Engineer: The target is a glycosyltransferase from Alphaproteobacteria: MNRRPEGFEKPRIVPPAKQVPDLSFVIPAFNEAGNIARTVAQVEAHARRLVPSFEIIIVDDGSLDGTFEESRELCARYPLRVLRLSRNFGKEHAIMAGLERTVGSAVVILDADLQEPLFHLET

The starting design is an 82-residue minibinder: GKPRVIVEEWFYDGNLYLKVTIESPDGKILPFYFKGGDFTYEEAVEKIKKELEKNGIELDDDLEKKLFKDIKSFIEFAKKLQ

In silico complex, binder last:
Amino acid sequence: MNRRPEGFEKPRIVPPAKQVPDLSFVIPAFNEAGNIARTVAQVEAHARRLVPSFEIIIVDDGSLDGTFEESRELCARYPLRVLRLSRNFGKEHAIMAGLERTVGSAVVILDADLQEPLFHLET
Amino acid sequence: GKPRVIVEEWFYDGNLYLKVTIESPDGKILPFYFKGGDFTYEEAVEKIKKELEKNGIELDDDLEKKLFKDIKSFIEFAKKLQ
């Protein structure tokens, strides 16, 4: 059977073709260790009530704490991708990097600490 | 300006993946894709350095060290999940 070439093939980054998500959530994060897992769980629970499919994109804006590590641990449990920027570029840049990766029909931008209530998404 | 490096990790179909994107100040974009378990640290370093040289892109020492540290961290994490 076929042997895959080592390290040179472009794997598919996006979900299978039939999984074009209805919503893409972009969550910029800088030094938010301790908040990421809770935020992702809340977003997942809320999004499931609103749409049949979604994706979550965490953008680690060069955090100095365990933000990236906490985010990567969630990748196997949620429809989640995590980006790590090479340094802190600022929230607007982190949001733009995340937007460049979204594939959903609509995009929602949320803070990693969920200061804004999620119930606004339903309208 | 200086090159920008973006590291992206995700799970797909039971596998952990890494994408490294190097963006040069003059607008060149070099994507590198790696699958957890399918490559060694040396293979990744060699591939990236070869492409950087071919395209005339130079990373400063701090950025290069950080990038290769992130790749090593990815490999360790991928082993942990296997």

How does it sit?

Analyst: Every structure and outcome here is computed, not measured. The binder's first strand pairs with the target's backbone at Val82, Arg84 and Ser86, while its second helix meets target Arg72, Glu73 and Arg84. Throughout, mutated residues are the binder's and their contact partners are the target's.

Engineer: First-strand Phe11 rests against Cys75 and Ala76. Would ordering Phe11 to Ile give me a better binder?

Analyst: No, a predicted equivalent, so Phe11 stays. Isoleucine reaches both residues, suggesting that this helical patch needs no aromatic ring.

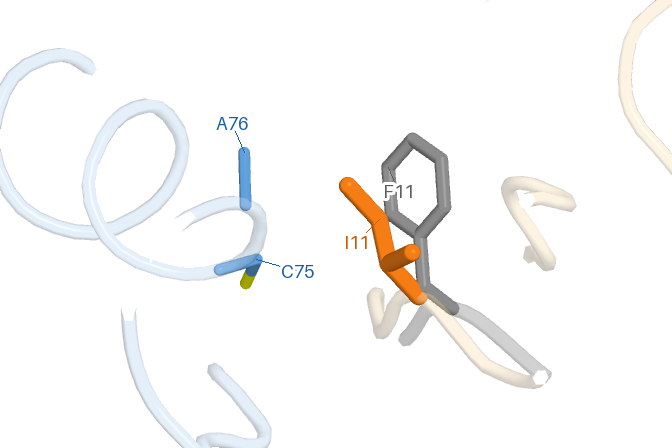
Phe11 to Ile, old side chain gray and new orange, with target Cys75 and Ala76 in blue. Only one of the repeated predictions is pictured each time, with dashes for its possible hydrogen bonds; the description keeps to bonds found in a majority of the models.

Engineer: Glu8 forms salt bridges with Arg81 and Arg101 and touches Leu83. True or false: Glu8 to Trp would boost affinity.

Analyst: False; predicted affinity falls. The binder shifts, and Trp8 lies against Arg84 and Ser86, pairing with Arg84's backbone. Losing the salt bridges probably lets the strand slip.

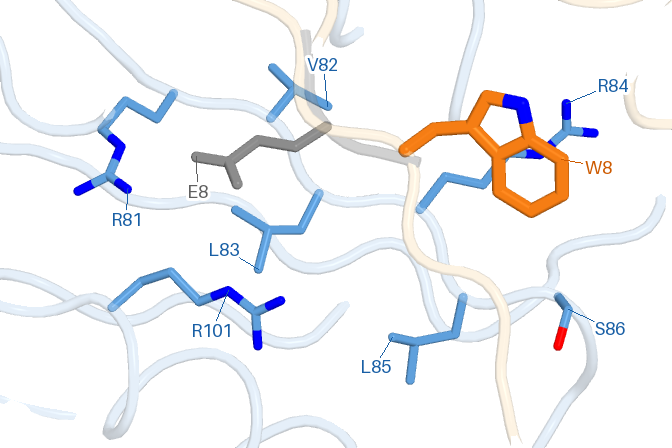
Glu8 to Trp, with target Arg81, Arg84, Ser86 and Arg101.

Engineer: Tyr12 touches Pro15 and Pro16, and second-helix Phe74 grazes Arg72. Is Tyr12 to Phe with Phe74 to Tyr predicted to bind more strongly?

Analyst: No, it appears comparable. Phe12 keeps Pro15, and Tyr74 still only grazes Arg72. Binder Lys80 loses its salt bridge to Glu73, apparently at little net cost.

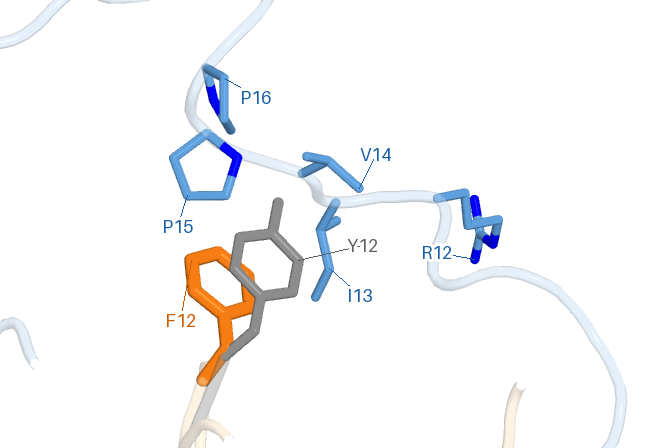
Tyr12 to Phe, with target Pro15 and Pro16.

Engineer: Val7 pairs with Arg84's backbone. Would ordering Val7 to Glu give me a better binder?

Analyst: No, a worse one is predicted. Glu7 touches Leu83 and bridges to Arg101, while binder Glu8 takes over the Arg84 pairing. The added charge may pull the strand out of register.

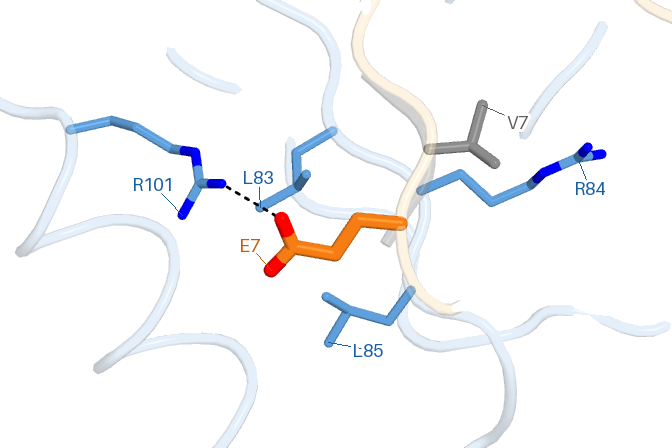
Val7 to Glu, with target Leu83, Arg84 and Arg101.

Engineer: Early in that strand, Arg4 leans on Phe89. True or false: Arg4 to Asp would boost affinity.

Analyst: True, predicted affinity rises greatly, and this becomes the working design. Asp4 keeps Phe89 and hydrogen-bonds to Ser86, which binder Val5 releases. A short hydrogen-bond acceptor may suit this target loop better.

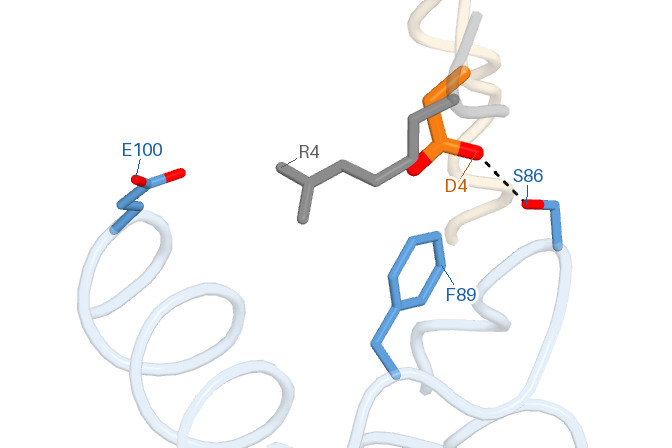
Arg4 to Asp, with target Ser86, Phe89 and Glu100.

Engineer: Glu9 bridges to Arg72, touches Phe68 and pairs with Val82; second-helix Lys66 bonds to Ser86's backbone. Is Glu9 to Tyr with Lys66 to Gln predicted to bind more strongly?

Analyst: No, it appears to bind far more weakly. In a shifted pose, Tyr9 keeps those partners but trades the salt bridge for a hydrogen bond and packing, and Gln66 merely brushes Arg84. This round cannot apportion the blame.

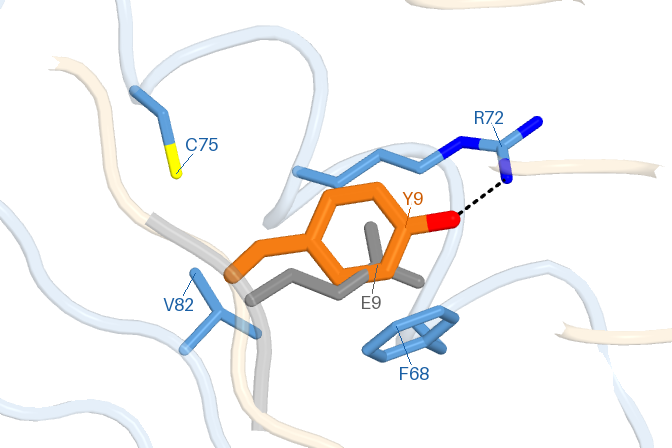
Glu9 to Tyr, with target Phe68, Arg72 and Val82.

Engineer: Would ordering Glu9 to Tyr alone, replacing that same partner of Arg72, improve on the working design?

Analyst: No, the prediction is far worse. Tyr9 lies against Phe68 and hydrogen-bonds to Arg72, but in this background that seemingly cannot replace the charge pairing.

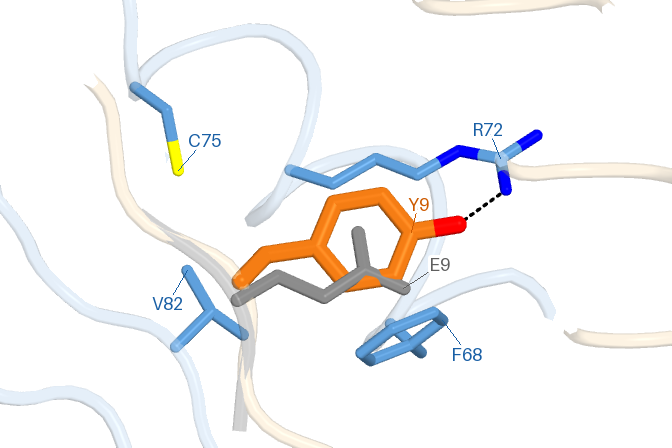
Glu9 to Tyr, with target Phe68, Arg72, Cys75 and Val82.

Engineer: Third-strand Phe34 skims Ile13. True or false: Phe34 to Tyr would boost affinity.

Analyst: False; predicted affinity stays level. Tyr34 just reaches target Gly7, so the position is probably too peripheral for a hydroxyl to matter.

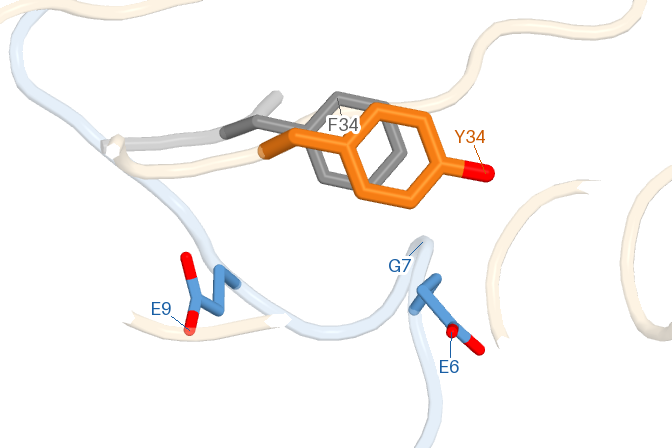
Phe34 to Tyr, with target Glu6, Gly7 and Glu9.

Engineer: Glu8 bridges to Arg81 and Arg101, and second-helix Asp70 to Arg84. Is Glu8 to Ile with Asp70 to Glu predicted to bind more strongly?

Analyst: No, it appears far weaker. Glu70 keeps its bridge and adds Phe68, but Ile8 slides over to Arg84's backbone, and binder Asp4 loses its contacts. The resemblance to Trp8 points toward losing Glu8, though neither mutation is isolated.

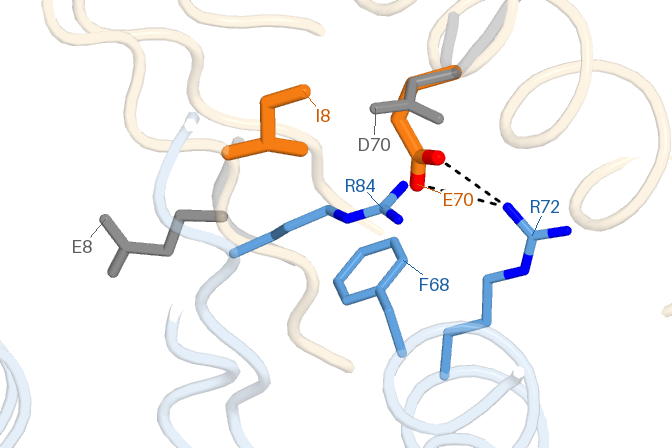
Glu8 to Ile and Asp70 to Glu, with the old binder overlaid on the new pose, beside target Phe68, Arg72 and Arg84.

Engineer: Loop residue Glu58 has no lasting contact, and Lys66 bonds to Ser86. Would ordering Glu58 to Lys with Lys66 to Gln give me a better binder?

Analyst: No, an equivalent one is expected. Lys58 remains unengaged and Gln66 only brushes Arg84, so Lys66's bond looks dispensable.

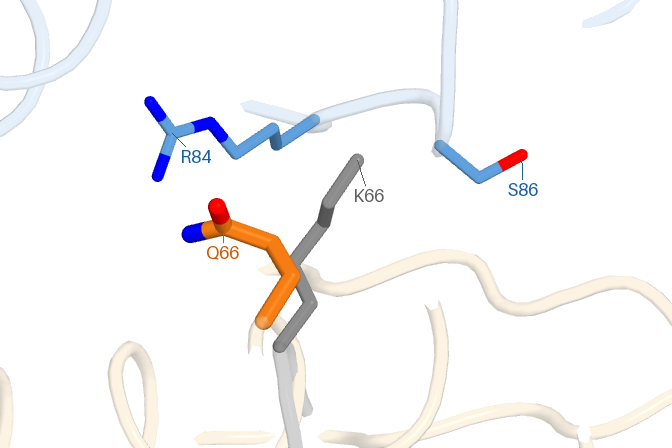
Lys66 to Gln, with target Arg84 and Ser86.

Engineer: Third-strand Tyr33 sits against target Pro11 and Ile13. True or false: Tyr33 to His would boost affinity.

Analyst: False; computed affinity holds level. The pose shifts and His33 has no consistent partner, suggesting that this loop packing contributes little.

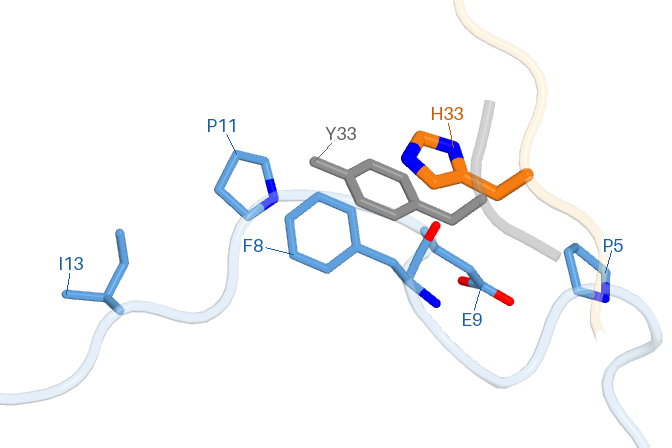
Tyr33 to His, with target Pro11 and Ile13.

Engineer: Glu9 still meets Phe68, Arg72 and Val82. Is Glu9 to Ser predicted to bind more strongly?

Analyst: No, it appears weaker. Ser9 keeps the Val82 pairing and touches Arg72, but gives up the salt bridge and its Phe68 contact, which likely explains the drop.

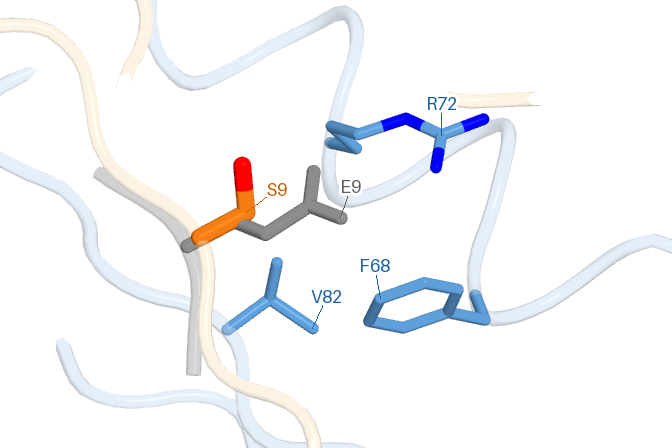
Glu9 to Ser, with target Phe68, Arg72 and Val82.

Engineer: Loop residue Pro3 has no regular partner, and Phe11 covers Cys75 and Ala76. Would ordering Pro3 to Ser with Phe11 to Val give me a better binder?

Analyst: No, a worse one is predicted. Ser3 stays free, and Val11 holds only Cys75. Valine may be too small, although the loop mutation could contribute.

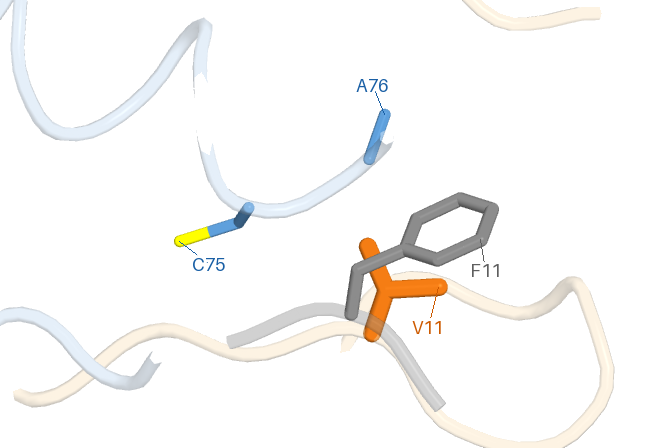
Phe11 to Val, with target Cys75 and Ala76.

Engineer: Take Glu9, bridging to Arg72, and Phe11, on Cys75 and Ala76. True or false: Glu9 to Tyr with Phe11 to Met would boost affinity.

Analyst: False; predicted affinity drops sharply. Tyr9 lies on Phe68 and Arg72 without the bridge, and Met11 misses Ala76. Tyrosine alone could account for a loss this large.

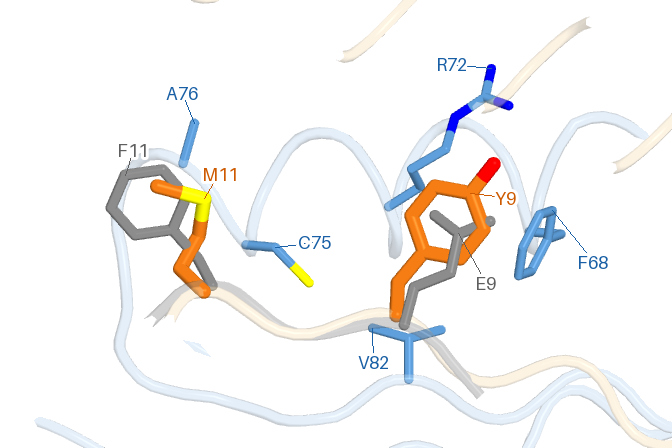
Glu9 to Tyr and Phe11 to Met, with target Phe68, Arg72, Cys75 and Ala76.

Engineer: Val7 pairs with Arg84's backbone, and Glu9 bridges to Arg72. Is Val7 to Gln with Glu9 to Tyr predicted to bind more strongly?

Analyst: Yes, it appears stronger, and both mutations join the working design. Gln7 keeps the pairing and adds packing against Arg84, while Tyr9 rests on Phe68 and Arg72. Since tyrosine alone fares badly, glutamine makes the difference, perhaps by steadying the strand. The contacts do not fully explain the reversal.

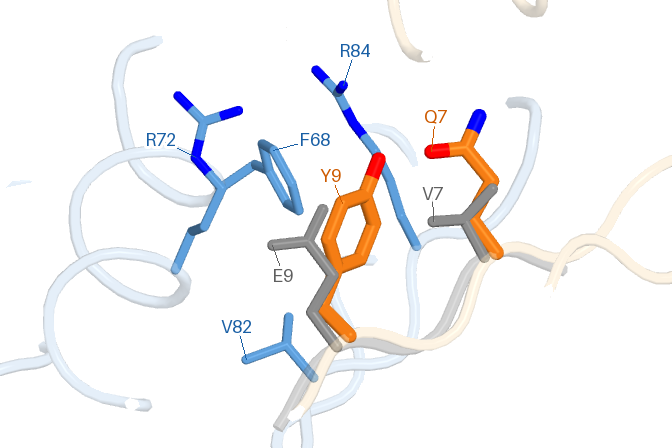
Val7 to Gln and Glu9 to Tyr, with target Phe68, Arg72, Val82 and Arg84.

Engineer: Pro3 remains unengaged, and Phe11 still covers Cys75 and Ala76. Would ordering Pro3 to Asn with Phe11 to Met give me a better binder than I have now?

Analyst: No, the prediction is worse. Asn3 finds no stable partner, and Met11 touches only Cys75. Losing Ala76 is again a plausible cause, but so is losing the proline.

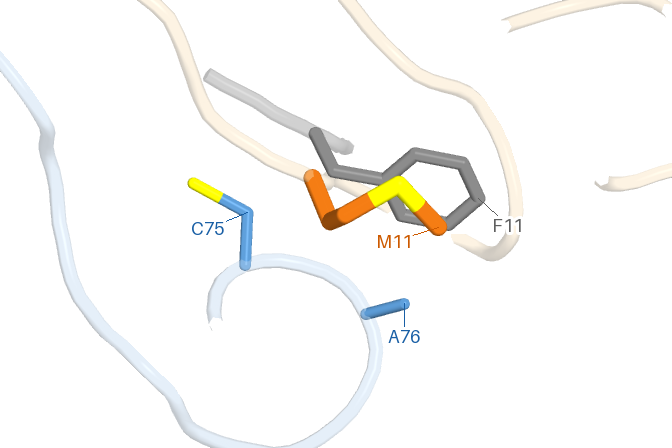
Phe11 to Met, with target Cys75 and Ala76.

Engineer: Which design comes out best?

Analyst: The one carrying Arg4 to Asp, Val7 to Gln and Glu9 to Tyr, with a confidently modelled interface and far better predicted binding than the start: GKPDVIQEYWFYDGNLYLKVTIESPDGKILPFYFKGGDFTYEEAVEKIKKELEKNGIELDDDLEKKLFKDIKSFIEFAKKLQ

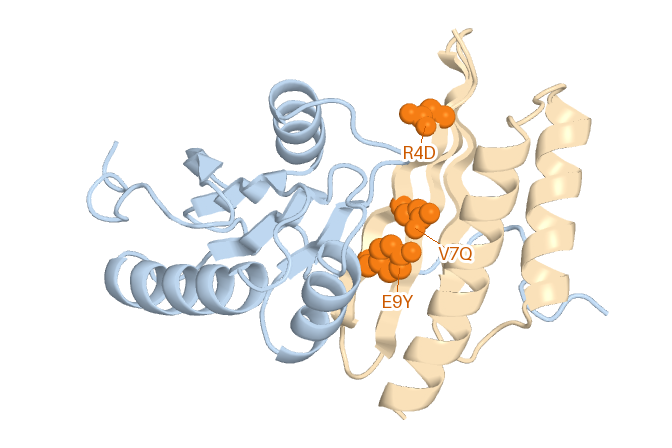
The final complex, target pale blue and binder pale orange, with side chains that differ from the start as orange spheres.

Engineer: What does this target want from a binder?

Analyst: The predictions favor a strand paired in register with target Val82 and Arg84. Along it, they favor a short acceptor, Asp4, at Ser86; neutral Gln7 against Arg84; acidic Glu8 between Arg81 and Arg101; and a hydrophobic residue at position 11, Phe or Ile, covering both Cys75 and Ala76. Facing Phe68 and Arg72, position 9 prefers glutamate when the binder has Val7, and tyrosine succeeds only alongside Gln7. The binder's helix also contacts the target through Asp70, Ser73 and Phe77, while positions 12, 33, 34, 58, 66 and 74 tolerate the mutations tried.

The predictions disfavor an acid at position 7, hydrophobic replacements for Glu8, serine at position 9, and replacing Pro3 while putting Val or Met at position 11.